The target is the alkyl hydroperoxide reductase/thiol specific antioxidant/Mal allergen protein from Salisediminibacterium selenitireducens.

Target sequence: MQTPVVIYFWTSWCPYCQASSQAMEEAHNKYGEDVTFIGVNATASDREQDAVSFIDEHSLSFVNVRDEGGGIAGSYYVPPVPTTVFVDGEGIITHRKTGGITANEIENHVRLLKEG

Starting binder sequence: SREIERIIERAKARLSRALDEYERNGDEDDLEAGFMSVLSRLMYELRRAEASREEYARAFEALIEVARERGRDRLVELLERAKRAVLARFQ

Structure prediction before any mutation:
């Protein structure tokens, strides 16, 4: 059985990402021993130094990775940020939220991941 | 900069379409997703085109104008916030 994962896609310029990242940090601090939180910076539309500055400015402590040329297809498609994906211990996506996410929304879905 | 002008015109059209859809369905979550999709695509295209600070500013101003003309004060505020974040980080 694998640890459930919350995957959070963001950029430094995103107008919803300050609040969503703070909510994500709070959830990480509360549930991080039971659920893995991973931030994914949409590097194709963000500069690396800006992403680093964002992490520092908001004191984000969960793991963050760069999506340097990975999961975003070509010049015709860029998925919206922010997007949060909840994945259970069997690797199944149980919920996907496009747009800003609140602490209550994160907590509700994290509880479901732990119970499943 | 002909490429930048095409990028901006496409972003304006995409925003206008998202606003048209919202005016028909009233779905706030759908508008938020559509707006962020427009903005994400714009930022991707501007980065690939190696847009200057001034070209980023021009792109944001164009979208702000569309939002303002459509009476969308909340979107104007969000666009201004994104604009400030992007322009500040050019320093």

All structures and binding changes described here are computed predictions, not laboratory measurements.

## Trial 1: positions 32 and 82

Q: What does Glu32→Ile + Ala82→Gly do to the starting binder?

A: Computed binding goes down, and the starting design remains the running best. In the binder's helix 2, Glu32 lies against target Tyr16 and hydrogen-bonds to the target's Gly100 backbone; in helix 4, Ala82 grazes target Trp13 and Pro15. The variant cannot be placed reliably. Isoleucine cannot make that bond and glycine may loosen the helix, so either could be responsible.

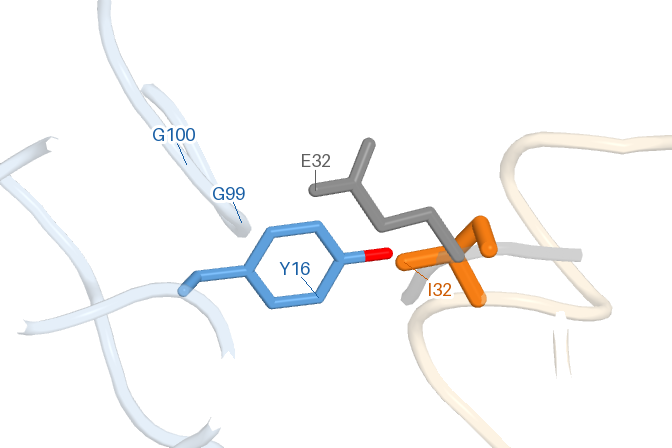
Glu32→Ile near target Tyr16, Gly99 and Gly100, with the old side chain gray, the new one orange and target residues blue. Throughout, dashed lines are the polar contacts of just the one model drawn; a bond that most other predictions lack is treated as absent in the text.

## Trial 2: position 44

Q: What happens with Tyr44→Asn?

A: This is a predicted gain, and it becomes the running best. Tyrosine, in helix 2, only rests against target Ala44. Asparagine keeps that contact, adds target Ser45 and hydrogen-bonds to the Ala44 backbone. The binder's Arg47 also switches its backbone partner from target Asp46 to Thr43. A small amide probably suits this loop's exposed backbone better than a ring does.

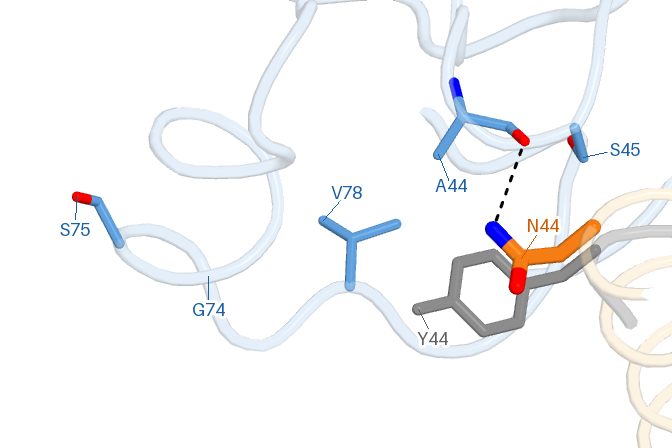
Tyr44→Asn beside target Ala44 and Ser45.

## Trial 3: position 82

Q: How does Ala82→Ser fare?

A: Computed binding goes up, so Ser82 joins Asn44 in the running best. Where alanine hardly reaches target Trp13 and Pro15, serine hydrogen-bonds to the Trp13 backbone. Adding a polar link with so little bulk seems to outweigh the loss of a bond between the binder's Arg89 backbone and target Arg47.

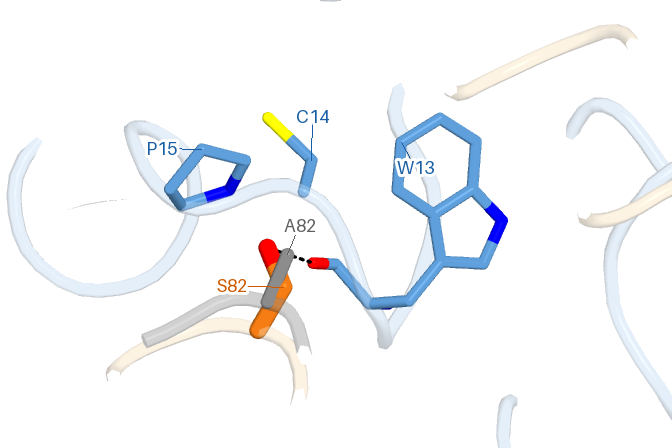
Ala82→Ser beside target Trp13, Cys14 and Pro15.

## Trial 4: position 81

Q: What follows from Arg81→Phe?

A: A large predicted loss follows, and Arg81 stays. This helix 4 arginine lies against target Pro15 and hydrogen-bonds to its backbone. With phenylalanine, no dependable arrangement of the complex emerges. A rigid ring may fit poorly where a flexible chain can bend around the proline.

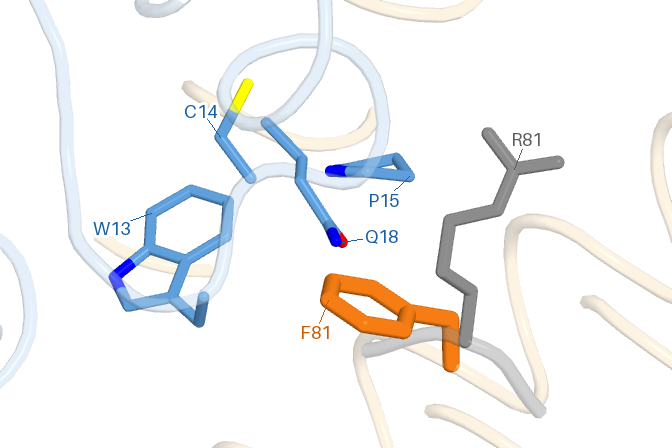
Arg81→Phe near target Trp13, Cys14, Pro15 and Gln18.

## Trial 5: position 81

Q: And Arg81→Tyr?

A: Computed binding goes down, and the running best is unchanged. Tyrosine contacts target Cys14 and Pro15, and trades the Pro15 backbone bond for one to target Gln18. Elsewhere, the binder's Glu32 loses a hydrogen bond to target Tyr16, and its Arg47 loses contact with target Asp46 and Arg47. The hydroxyl may make this ring less costly than phenylalanine's.

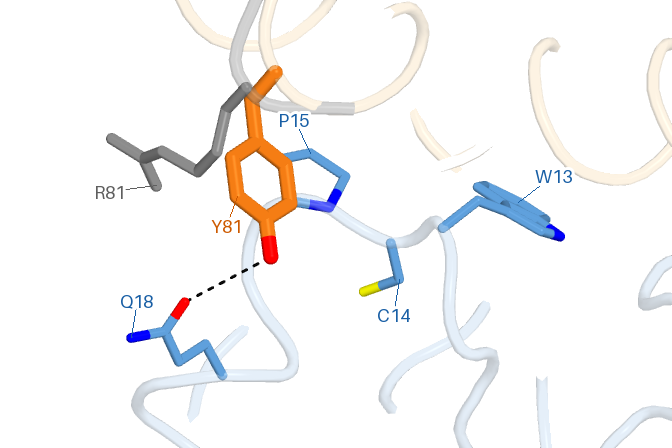
Arg81→Tyr near target Cys14, Pro15 and Gln18.

## Trial 6: position 81

Q: What about Arg81→Met?

A: Predicted binding is about the same, so arginine is retained. Methionine keeps the contact with target Pro15 but cannot make the backbone hydrogen bond. Taken with both rings, this suggests that a slim, flexible shape matters more here than the bond or the charge.

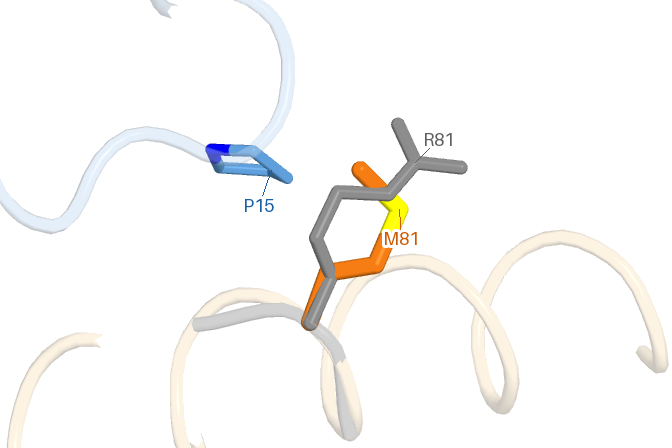
Arg81→Met beside target Pro15.

## Trial 7: position 89

Q: What is the effect of Arg89→Glu?

A: Computed binding goes down sharply, and the mutation is dropped. Near the end of helix 4, arginine engages the target through a hydrogen bond to the Ser12 backbone, contacts with Asp50 and Phe54, and a salt bridge with Glu57. Glutamate bonds to target Ser53 and, through its own backbone, to target Arg47, but loses the salt bridge and brings negative charge close to Asp50. This acidic patch probably repels it.

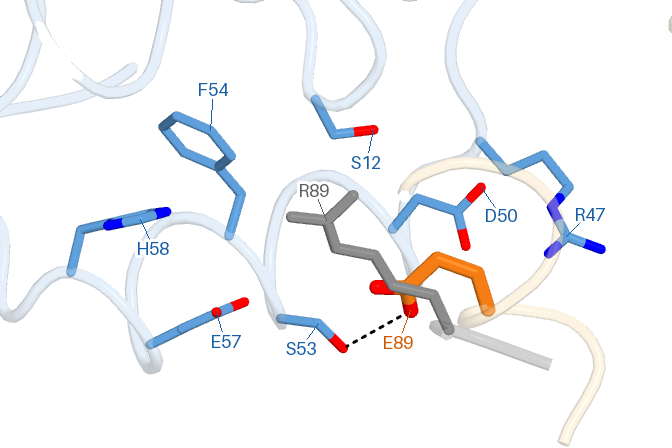
Arg89→Glu among target Ser12, Arg47, Asp50, Ser53, Phe54 and Glu57.

## Trial 8: position 43

Q: How does the design respond to Met43→Glu?

A: The predicted loss is large, and Met43 remains. From helix 2, methionine nestles against target Trp13 and Ser45, whereas the glutamate variant has no trustworthy position on the target. A carboxylate is probably a poor substitute for a greasy chain beside the tryptophan ring.

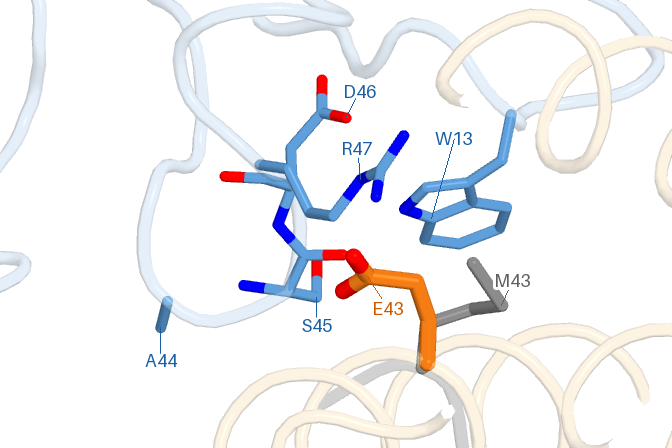
Met43→Glu near target Trp13, Ser45 and Asp46, with the variant laid onto the earlier design's pose.

## Trial 9: positions 47 and 85

Q: What comes of Arg47→Phe + Ala85→Glu?

A: Computed binding goes down steeply, and neither mutation is kept. The binder's Arg47, in helix 2, hydrogen-bonds to the backbone of target Thr43 and Ala44; phenylalanine merely leans on target Ala44 and Ser45. In helix 4, position 85 exchanges a faint touch on target Ser12 for one on Trp13. The binder's Met36 and Ser40 also lose contact with Trp13. The missing backbone bonds are a plausible cause, but the two mutations cannot be separated.

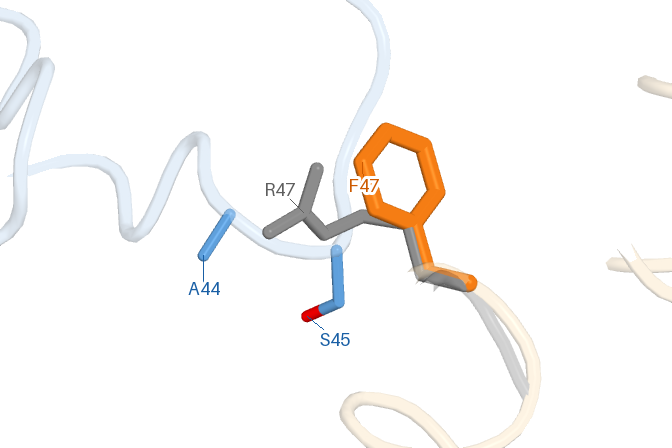
Arg47→Phe beside target Ala44 and Ser45, with the old binder laid onto the new pose.

## Trial 10: position 43

Q: What does Met43→Trp do?

A: It brings a large predicted loss, leaving the running best as it is. Methionine fits against target Trp13 and Ser45, but with tryptophan the placement of the binder becomes uncertain. The ring may simply be too big. Together with glutamate, this points to a site that is selective about both size and polarity.

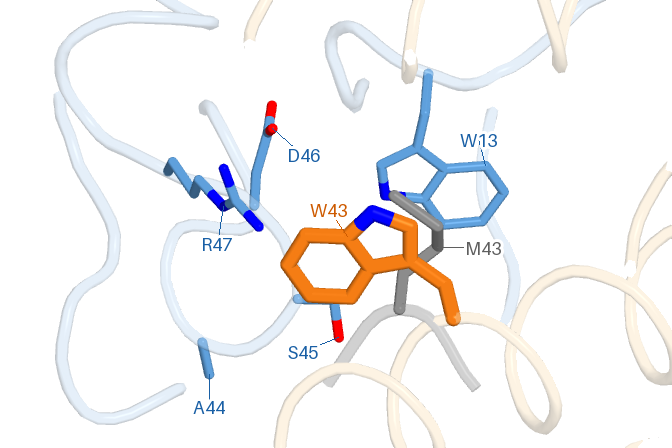
Met43→Trp near target Trp13, Ala44 and Ser45.

## Trial 11: position 78

Q: What happens with Leu78→Ile?

A: Computed binding goes down a long way, so leucine stays. Both side chains reach from helix 4 to target Pro15 and Tyr16. Elsewhere, hydrogen bonds from the binder's Glu32 to Tyr16 and from its Arg81 to the Pro15 backbone disappear. Isoleucine branches next to the backbone and may shift the helix, though the contacts do not explain so large a loss.

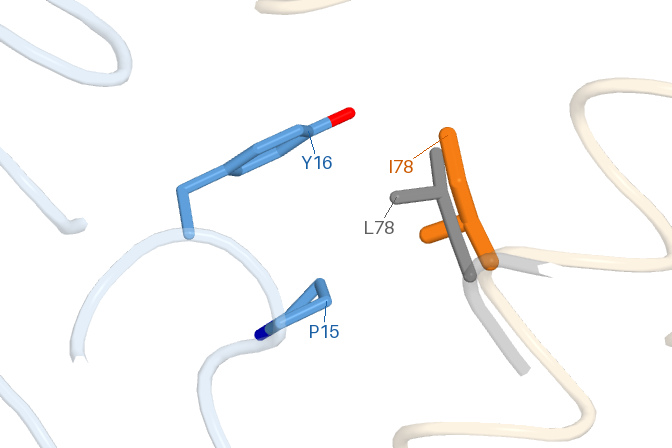
Leu78→Ile beside target Pro15 and Tyr16.

## Trial 12: position 85

Q: How does Ala85→Met turn out?

A: Predicted binding holds roughly steady, and the mutation is not adopted. Alanine only brushes target Ser12, while methionine reaches Trp13. Meanwhile the binder's Glu32 moves its hydrogen bond from target Tyr16 to the Gly100 backbone. There appears to be room for a long side chain at 85, but extra nonpolar contact brings no net benefit.

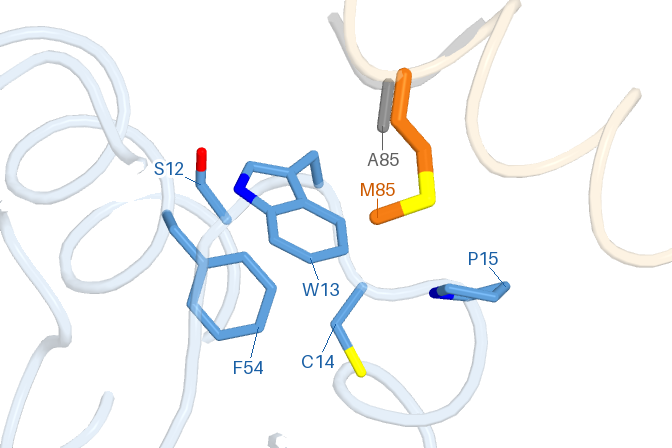
Ala85→Met near target Ser12, Trp13 and Phe54.

## Trial 13: position 78

Q: What is the result of Leu78→Val?

A: It is a predicted loss, and the running best stands. Valine still meets target Pro15 and Tyr16. The binder's Glu32 loses its bond to Tyr16, but that also happens without penalty in trial 12. Valine shares isoleucine's branching near the backbone, which may be the common difficulty.

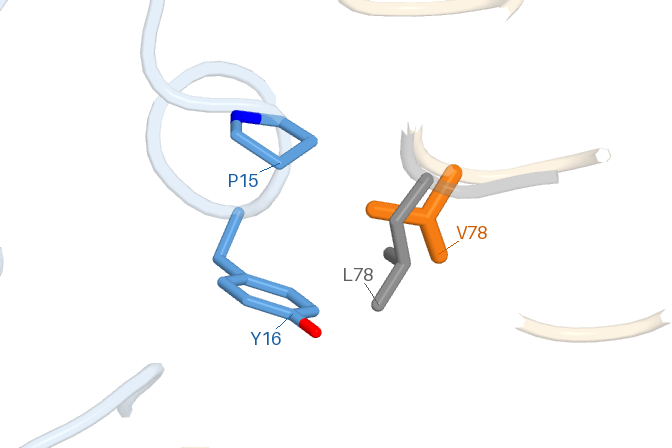
Leu78→Val beside target Pro15 and Tyr16.

## Trial 14: positions 78 and 89

Q: What does Leu78→Ala + Arg89→Trp do?

A: Computed binding goes up, and both mutations enter the running best. Alanine keeps target Pro15 but lets go of Tyr16, which the binder's Phe35 now contacts. Tryptophan gives up arginine's links to target Ser12 and Glu57. Instead it lies against target Trp13, Asp46 and Arg47, hydrogen-bonds to Asp50, and bonds to Arg47 through its own backbone. The binder's Ala33 also reaches target Thr98. A smaller residue at 78 and a broad ring at 89 may let the helices settle differently, but neither can be credited alone.

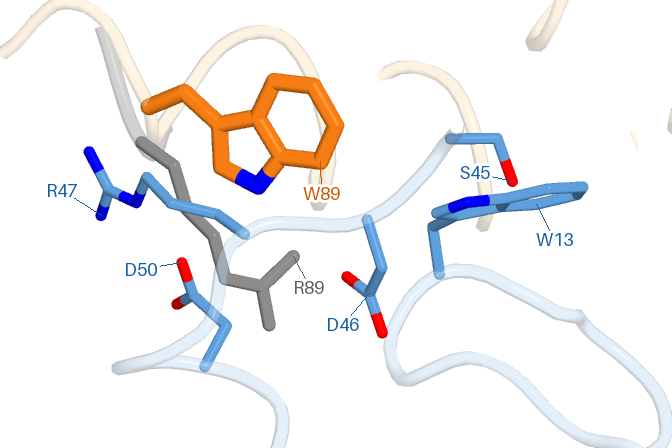
Arg89→Trp among target Trp13, Asp46, Arg47 and Asp50, with the old binder laid onto the new pose.

## Trial 15: position 85

Q: How does Ala85→Lys fare?

A: The result is a predicted gain, and Lys85 is carried forward. Alanine by now touches target Trp13. Lysine preserves that contact and adds a hydrogen bond to the target's Ser12 backbone, which Arg89 previously engaged. Its polar tip may supply what methionine lacks, although methionine was tried on an earlier design.

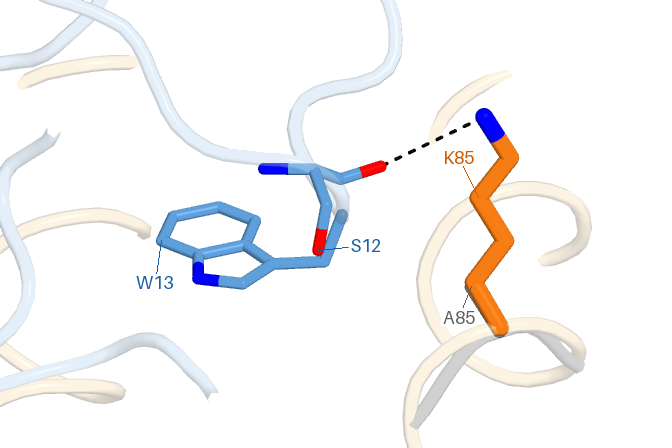
Ala85→Lys beside target Ser12 and Trp13.

## Trial 16: position 47

Q: What follows from Arg47→Lys?

A: Computed binding is essentially unchanged, so the binder keeps Arg47. Arginine contacts target Ser45 and hydrogen-bonds to the Asp46 backbone. Lysine does both and also bonds to the target's Thr43 backbone. Either long, positively charged donor seems to suit this loop.

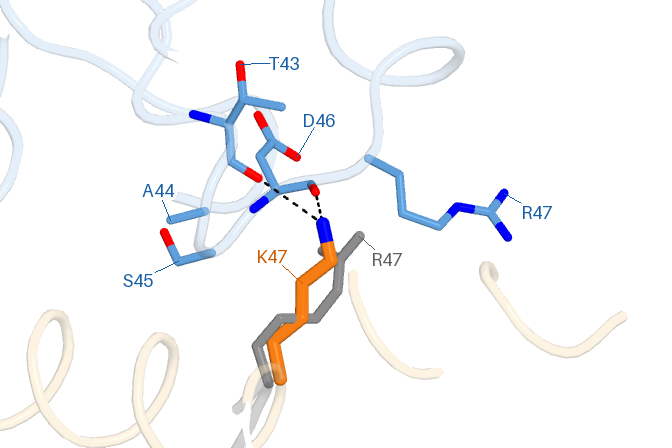
Arg47→Lys beside target Thr43, Ser45 and Asp46.

## Trial 17: position 66

Q: What does Val66→Ile do?

A: There is no appreciable predicted change, and valine stays. Position 66 is in helix 3, and neither side chain makes lasting contact with the target. A conservative swap away from the interface would be expected to matter little.

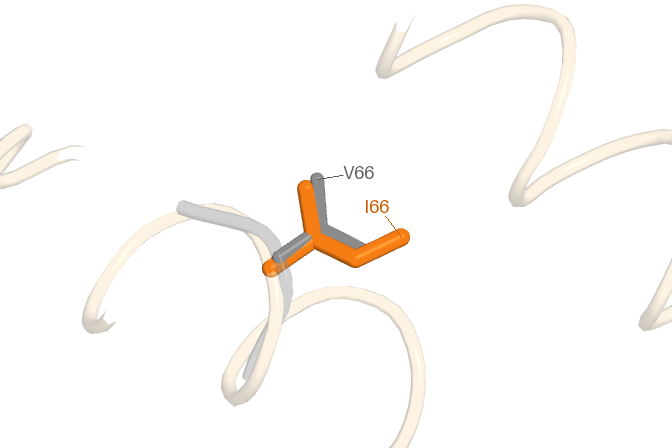
Val66→Ile, with no target residue close enough to be drawn.

## Trial 18: position 39

Q: What happens with Leu39→Phe?

A: Computed binding goes down heavily, and Leu39 is retained. Leucine, in helix 2, sits against target Trp13; phenylalanine touches both Trp13 and Pro15. The contacts do not account for the loss, though the larger ring may crowd the interface or the binder's own core.

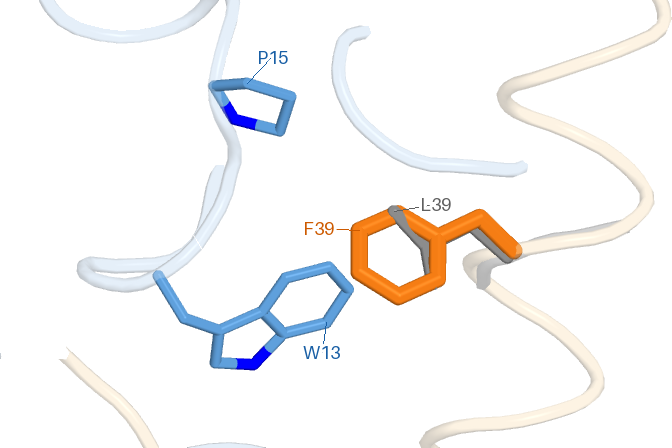
Leu39→Phe beside target Trp13 and Pro15.

## The final design

The overall best is the design from trial 15, carrying Tyr44→Asn + Leu78→Ala + Ala82→Ser + Ala85→Lys + Arg89→Trp. Its predicted binding is far better than the starting design's, and its interface is modelled with confidence.

Final binder sequence: SREIERIIERAKARLSRALDEYERNGDEDDLEAGFMSVLSRLMNELRRAEASREEYARAFEALIEVARERGRDRLVEALERSKRKVLAWFQ

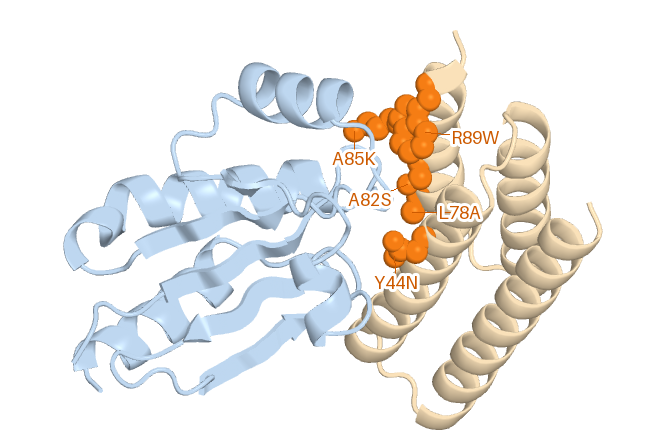
The whole final complex, with the target pale blue, the binder pale orange and side chains that differ from the start as orange spheres.

## What this target wants

The predictions favor a binder whose helices 2 and 4 surround target Trp13, Pro15 and Tyr16. The binder's Leu39, Met43, Lys85, Val86 and Trp89 cover Trp13, while its Glu32, Phe35, Met36 and Ala78 meet Tyr16, the last two also touching Pro15. Medium-sized nonpolar chains are preferred at 39 and 43, and a slim, flexible one at 81. Alanine at 78 and tryptophan at 89 are favored as a pair.

Around this core, the predictions favor hydrogen bonds to the target's loop backbone: binder Ser82 to Trp13, Lys85 to Ser12, and arginine or lysine at 47 to Asp46. Binder Glu32 and Ser40 make similar bonds to Gly100 and Val81, though neither was tested alone. Asparagine is preferred to tyrosine at 44, although it has no steady target contact in the final model.

The predictions argue against aromatic rings at binder positions 39, 43 and 81, isoleucine or valine at 78, and negative charge at 43 or 89. An added contact is not enough on its own: the side chain also has to suit the space and the charges around it.